Interviewer: The target is a PIN domain-containing protein from Salinibacter, possibly just one domain of it: MSTGSDTYVLDTNVFVGYVRDTSYSRHIDQQHAPLERNNIALVSAVTKGELHSLAYQFDWGTRKKEELQYKLDSVSVVPLQSGDLIGHYAEIDAYSQNALPGREMDESDRNMGKNDVWIAATASVVGATLITTDDDFDHLDGEFLNRIYVDPDAEYDL

The starting design is a nanobody: QVQLQESGGGLVQAGGSLRLSCAAAGRTSSILSRGWFRQAPGKEREFVGTMFLGVDLPYYADSVKGRFIISRDNAKNTVYLQMNSLKPEDTAVYYCAALAALGRGPSRPTYWGQGTQVTVSS

Backbone model:
Amino acid sequence: MSTGSDTYVLDTNVFVGYVRDTSYSRHIDQQHAPLERNNIALVSAVTKGELHSLAYQFDWGTRKKEELQYKLDSVSVVPLQSGDLIGHYAEIDAYSQNALPGREMDESDRNMGKNDVWIAATASVVGATLITTDDDFDHLDGEFLNRIYVDPDAEYDL
Amino acid sequence: QVQLQESGGGLVQAGGSLRLSCAAAGRTSSILSRGWFRQAPGKEREFVGTMFLGVDLPYYADSVKGRFIISRDNAKNTVYLQMNSLKPEDTAVYYCAALAALGRGPSRPTYWGQGTQVTVSS
């Protein structure tokens, strides 16, 4: 039974998709509706930083920056300074490098980007489902978090 | 493995305040978030708010933002819902809920209290 409330963490590229009104963000909305009033949408503080950096890199004008701010106001930002978050970060990073005692992967070490480890740790510590366009999280699915992968290059029937 | 008990419900006049408590017992160290849902007669259960414990972050439904405050007392394994500026439409049975991490795997079961009635008279 749905509780009527699911918790999602959106990675940076998913959030970019929403700001740009992409086909893959419309697909996410159709399937999961993470921004619907009964769901909880979270982003890491690193995602907020990456989004503002991308606004500079893409040379976004006033309209696009206003849309970014409007969308950011619709989610909650998880700060990096929380004590349990650091523990989750450490375990996920060590696990990804096959350095977490008693938890071997079936595959080679993963050198995840540092912001991606923070994003994964955020989903892990709050018990959220991570929505991502990045397959660098697939080794964590079923281990530290639940993951929804969305291919940003796929053709979607909307 | 987690037991929740709500208390503090009752009858209150519109514009008034009420504080609900949710005490947790059992494997409380496994709890990731503790929150509140409510169900008015003839309506589906709706989300009110939650506290993500590991990051000390409250989150509220739009209908209660600015009026309701979630806090916690870790020594008592208790979370609170302070409800201010109450309206007749806040009348409902309020349920405490906890999302838990069981073991090292991905399982995140939700545990529920039995509910406490809040009635806001006009």

How does it sit?

Designer: Its CDR2 covers a hydrophobic patch, with F52 against target T7, I40, L42 and V126, V55 and L57 on target V78, and Y59 on target I40 and S76. Framework F37 meets the target's N-terminal loop, and CDR3 reaches target G127 and G142. Numbering is sequential along each chain, not by an antibody scheme. All structures and outcomes here are computed predictions, with no measured affinities behind them.

Interviewer: Round one changes the binder's F to W at position 52 and L to I at 57, the residues on that patch and on target V78. What happens?

Designer: It ranks far below the start, which remains the template, our running best. The binder shifts, and W52 loses target L42 while I57 keeps target V78. Tryptophan may be too bulky here, though either change could be responsible.

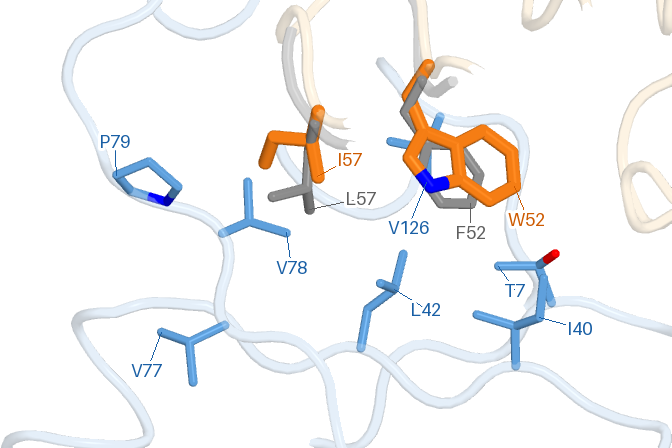
F to W at 52 and L to I at 57, old side chains gray and new orange, with target residues including I40, L42 and V78 in blue. Throughout, dashed lines are the polar contacts of just the one model drawn; the discussion ignores those that don't recur across predictions.

Interviewer: Next come T to D at position 50, which grazes target I40, and P to I at 106, which rests on target G142.

Designer: Predicted affinity decreases sharply, and no reliable pose emerges. A charge beside hydrophobic target I40 may be costly, as may losing proline's rigidity.

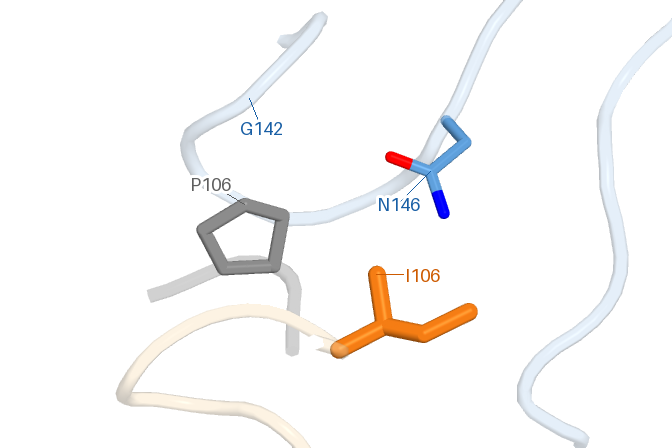
P to I at 106, overlaid on the template's pose near target G142 and N146.

Interviewer: What about Y to H at position 59, on target I40 and S76, with R to S at 108, which brushes target S124, G127 and F144?

Designer: The rank is about level, so the template stays. Histidine keeps both contacts and hydrogen bonds to target S76, while S108 has no stable partner and binder P106 leaves target G142. Gains and losses may cancel.

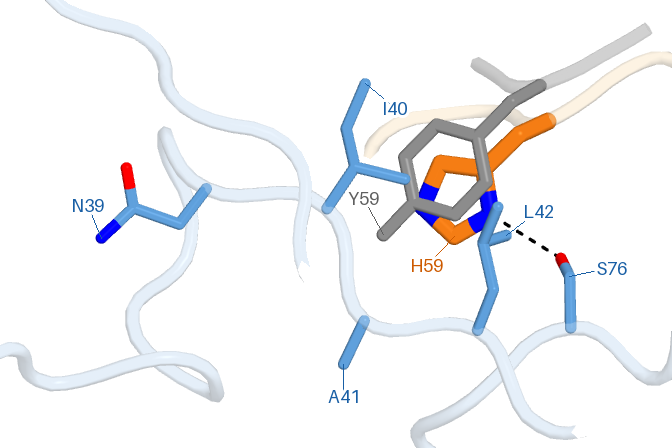
Y to H at 59, beside target I40 and S76.

Interviewer: Round four has F to S at position 52, on the hydrophobic patch, and G to Y at 105, lightly touching target G142 and E143.

Designer: That ranks far lower and cannot be placed with confidence. Serine is probably too small and polar to cover the patch, although the tyrosine could also interfere.

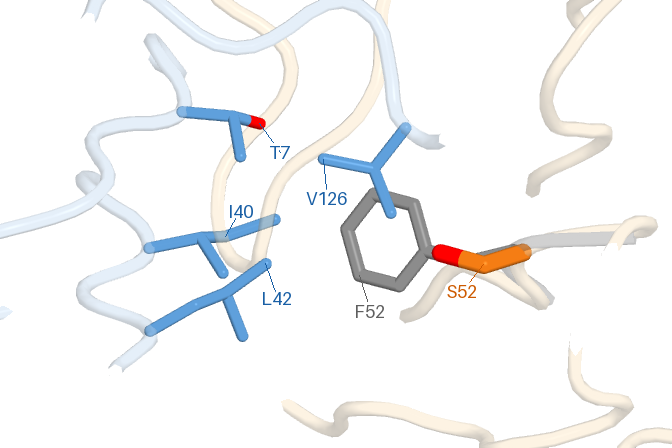
F to S at 52, overlaid on the template's pose among target T7, I40, L42 and V126.

Interviewer: Then L to Y at position 57, on target V78, and R to N at 104, which lies against the like-charged target R103?

Designer: Predicted affinity decreases. Y57 trades target V78 for S76 and P79, hydrogen bonding to the serine, and the N104 backbone bonds to target R103. Relieving charge repulsion ought to help, so I suspect the lost valine contact.

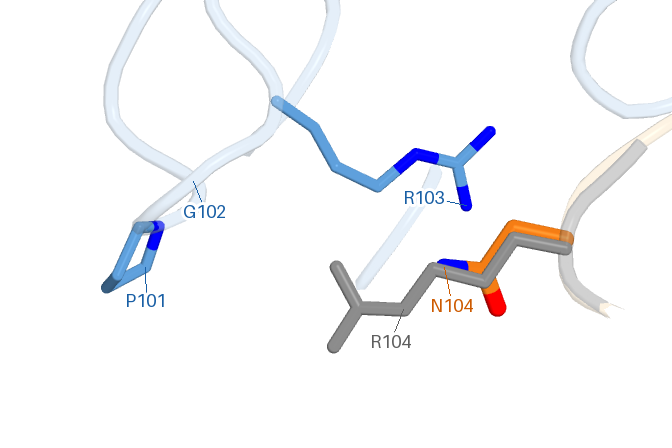
R to N at 104, near target P101, G102 and R103.

Interviewer: Round six repeats R to N at position 104, beside target R103, with F to K at 52, on the patch.

Designer: It falls far below the template, without a dependable pose. Burying lysine's charge against target I40, L42 and V126 is a likely cause.

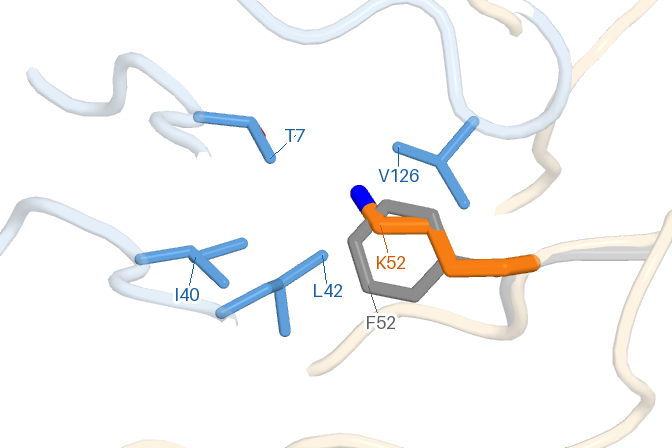
F to K at 52, overlaid on the template's pose among target T7, I40, L42 and V126.

Interviewer: Now S to K at position 107 and T to Y at 110. Neither of these CDR3 residues has a lasting target contact.

Designer: This ranks higher, and both changes enter the template. K107 stays free, but Y110 lies on target G4 and hydrogen bonds to the backbone of target S5. Binder F37 and W112 also meet target G4, with F37 leaving target T3. Glycine exposes backbone that rings can lie against, so tyrosine is the likelier contributor, though it is not tested alone.

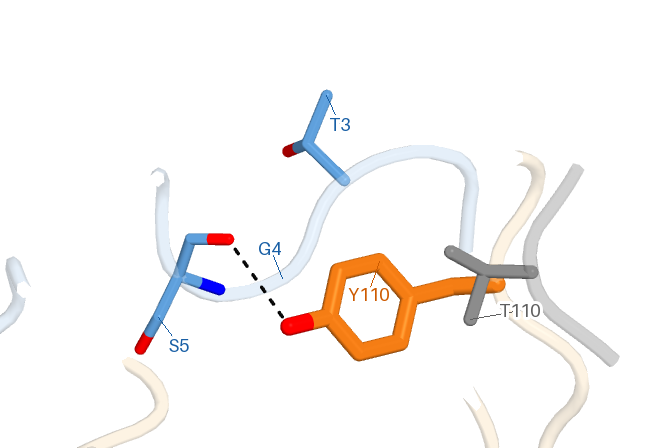
T to Y at 110, beside target T3, G4 and S5.

Interviewer: On that template, what of F to L at position 52, on the patch, and Y to R at 59, on target I40 and S76?

Designer: A large decrease in predicted affinity follows, and the placement is uncertain. Leucine may not replace a flat ring, or arginine may sit poorly beside target I40.

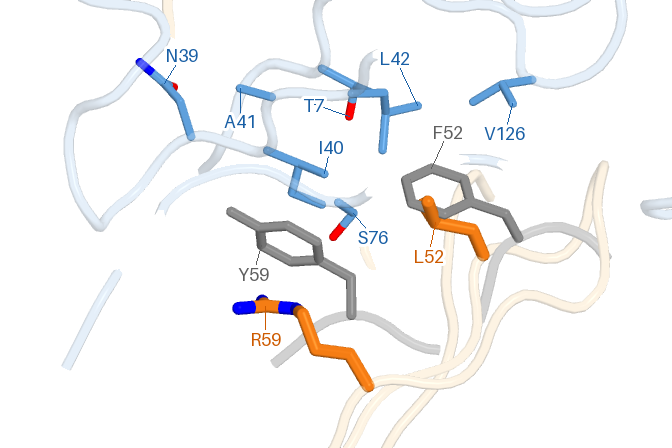
F to L at 52 and Y to R at 59, with target I40, L42, S76 and V126.

Interviewer: Round nine changes L to I at position 32, on target V126, and Y to R at 110, on target G4 and S5.

Designer: It ranks much lower. The binder moves, I32 touches target V126 and G127, R110 finds no steady partner, and binder W112 loses target G4. Salt bridges appear from binder D62 to target R37 and binder R108 to target D6, but they apparently cannot make up for the lost aromatic contacts.

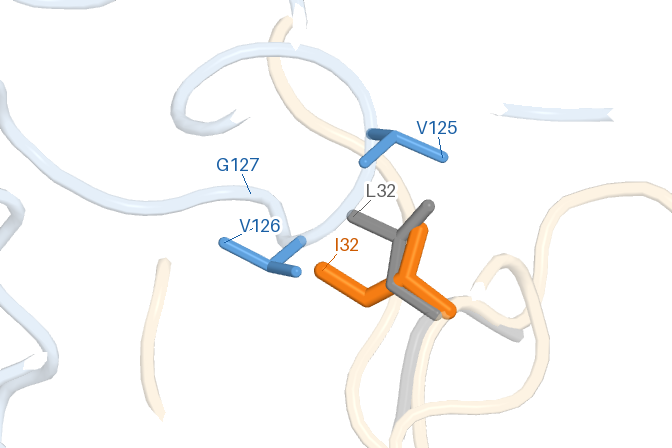
L to I at 32, near target V125, V126 and G127.

Interviewer: Next is G to A at position 54, whose backbone bonds to that of target D84, with Y to I at 59, on target I40 and S76.

Designer: Predicted affinity increases, and both are carried forward. A54 rests against target D84, its backbone now bonding to target S82, while I59 keeps only target I40. The added methyl may improve the fit, or isoleucine may better suit its hydrophobic neighbor.

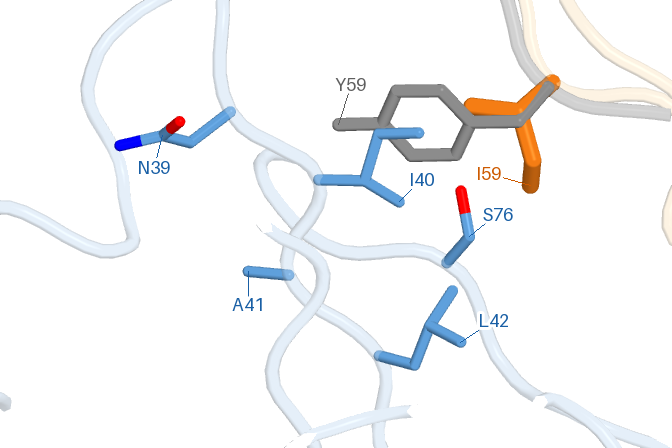
Y to I at 59, with target I40, L42 and S76.

Interviewer: How about L to H at position 57, on target V78, and G to R at 105, which skims target G142?

Designer: The pair ranks lower. H57 touches target V78 and P79 and hydrogen bonds to target S76 and the V77 backbone. R105 hardly reaches target N146, and binder P106 loses its backbone bond to that residue. Perhaps the new polar bonds do not repay the cost of shedding water, or arginine disturbs the loop.

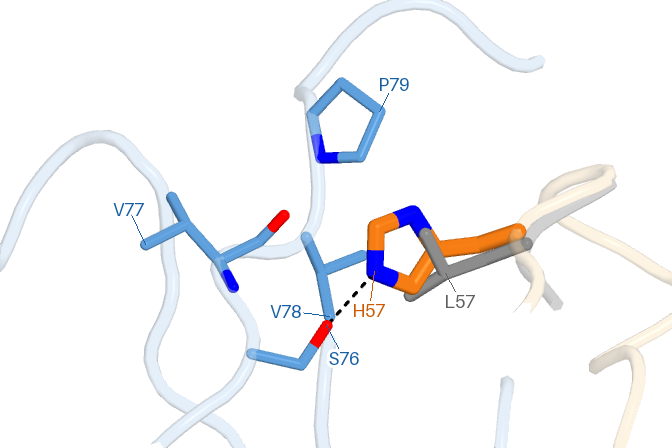
L to H at 57, along target S76, V77, V78 and P79.

Interviewer: Round twelve takes F to N at position 52, on the patch, and Y back to T at 110, on target G4 and S5.

Designer: Predicted affinity decreases steeply, leaving no trustworthy pose. Removing rings from two parts of the interface probably sacrifices too much packing.

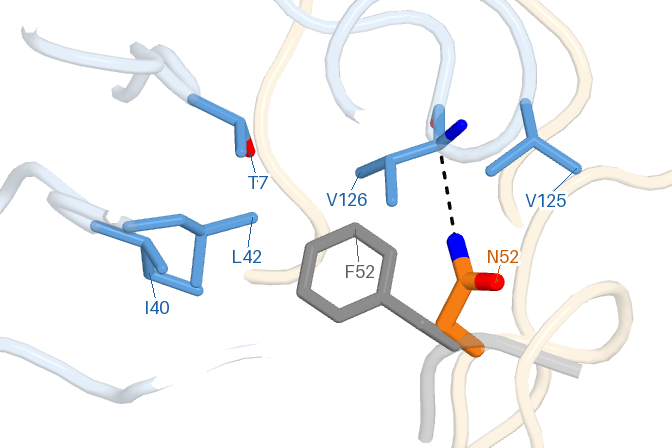
F to N at 52, with target T7, I40, L42 and V126.

Interviewer: And F to Y at position 52, on the same patch, with P to L at 106, whose backbone bonds to target N146?

Designer: The rank is essentially unchanged, and neither is kept. Y52 holds target T7, I40 and V126 and hydrogen bonds to the threonine, but loses target L42. L106 retains the backbone bond and touches target G142 and L145. A ring close to phenylalanine's size seems tolerated, unless the leucine masks a cost.

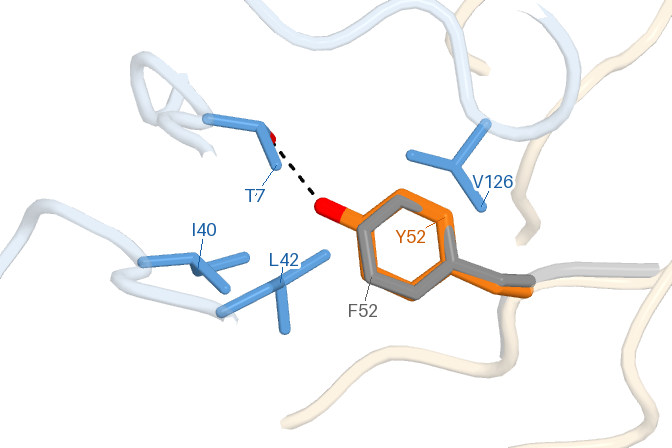
F to Y at 52, among target T7, I40, L42 and V126.

Interviewer: Then come G to S at position 105, just grazing target G142, and P to E at 109, which has no regular partner.

Designer: This ranks higher and becomes the template. Neither new residue makes a steady target contact, so direct contacts do not explain it. Binder P106 gains target E143 and L145, which suggests the loop settles differently.

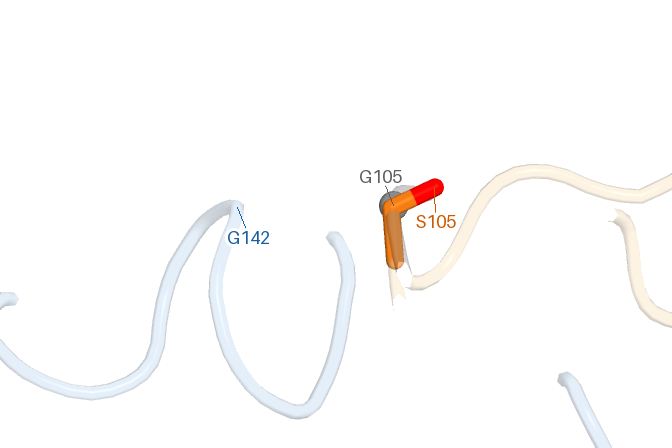
G to S at 105, near target G142.

Interviewer: What about T to N at position 50, which brushes target I40, and I to F at 59, which rests on it?

Designer: Predicted affinity decreases, so the template stands. Both new residues press on target I40, and F59 adds target S76. The extra contacts do not explain the decline, though a polar amide against isoleucine may be unfavorable.

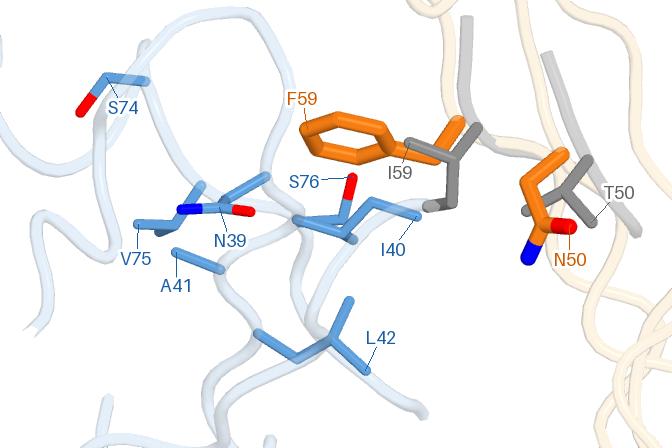
I to F at 59 and T to N at 50, with target I40, L42 and S76.

Interviewer: Which design is best overall?

Designer: The one from round fourteen, which ranks far higher than the start and has a confidently predicted interface. It carries G to A at 54, Y to I at 59, G to S at 105, S to K at 107, P to E at 109 and T to Y at 110.

Its sequence is: QVQLQESGGGLVQAGGSLRLSCAAAGRTSSILSRGWFRQAPGKEREFVGTMFLAVDLPIYADSVKGRFIISRDNAKNTVYLQMNSLKPEDTAVYYCAALAALGRSPKREYYWGQGTQVTVSS

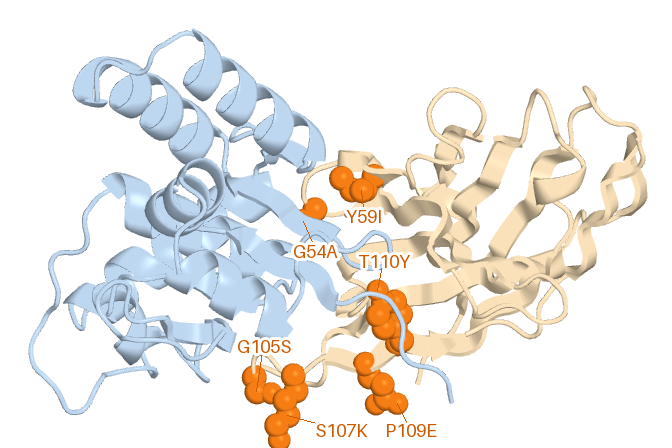
The whole final complex, target pale blue and binder pale orange, with side chains that differ from the start as orange spheres.

Interviewer: So what does this target want from a binder?

Designer: The predictions favor hydrophobic cover for its strands: phenylalanine at binder position 52, or possibly tyrosine, over the patch around target I40, with V55 and L57 on target V78 and I59 on target I40. A small alanine at 54 fits beside target D84. They also favor an aromatic group of binder Y110, F37 and W112 around target G4, and a CDR3 that lays P106 along target G142, E143, L145 and N146, keeping its backbone bond to the last.

They disfavor designs with small, charged, aliphatic or oversized residues at 52, aspartate or asparagine at 50, polar rings at 57, or no ring at 110. Because the changes come in pairs, each preference is an inference. Above all, avoid giving up packing for hydrogen bonds or salt bridges, since several designs gain those and still rank lower.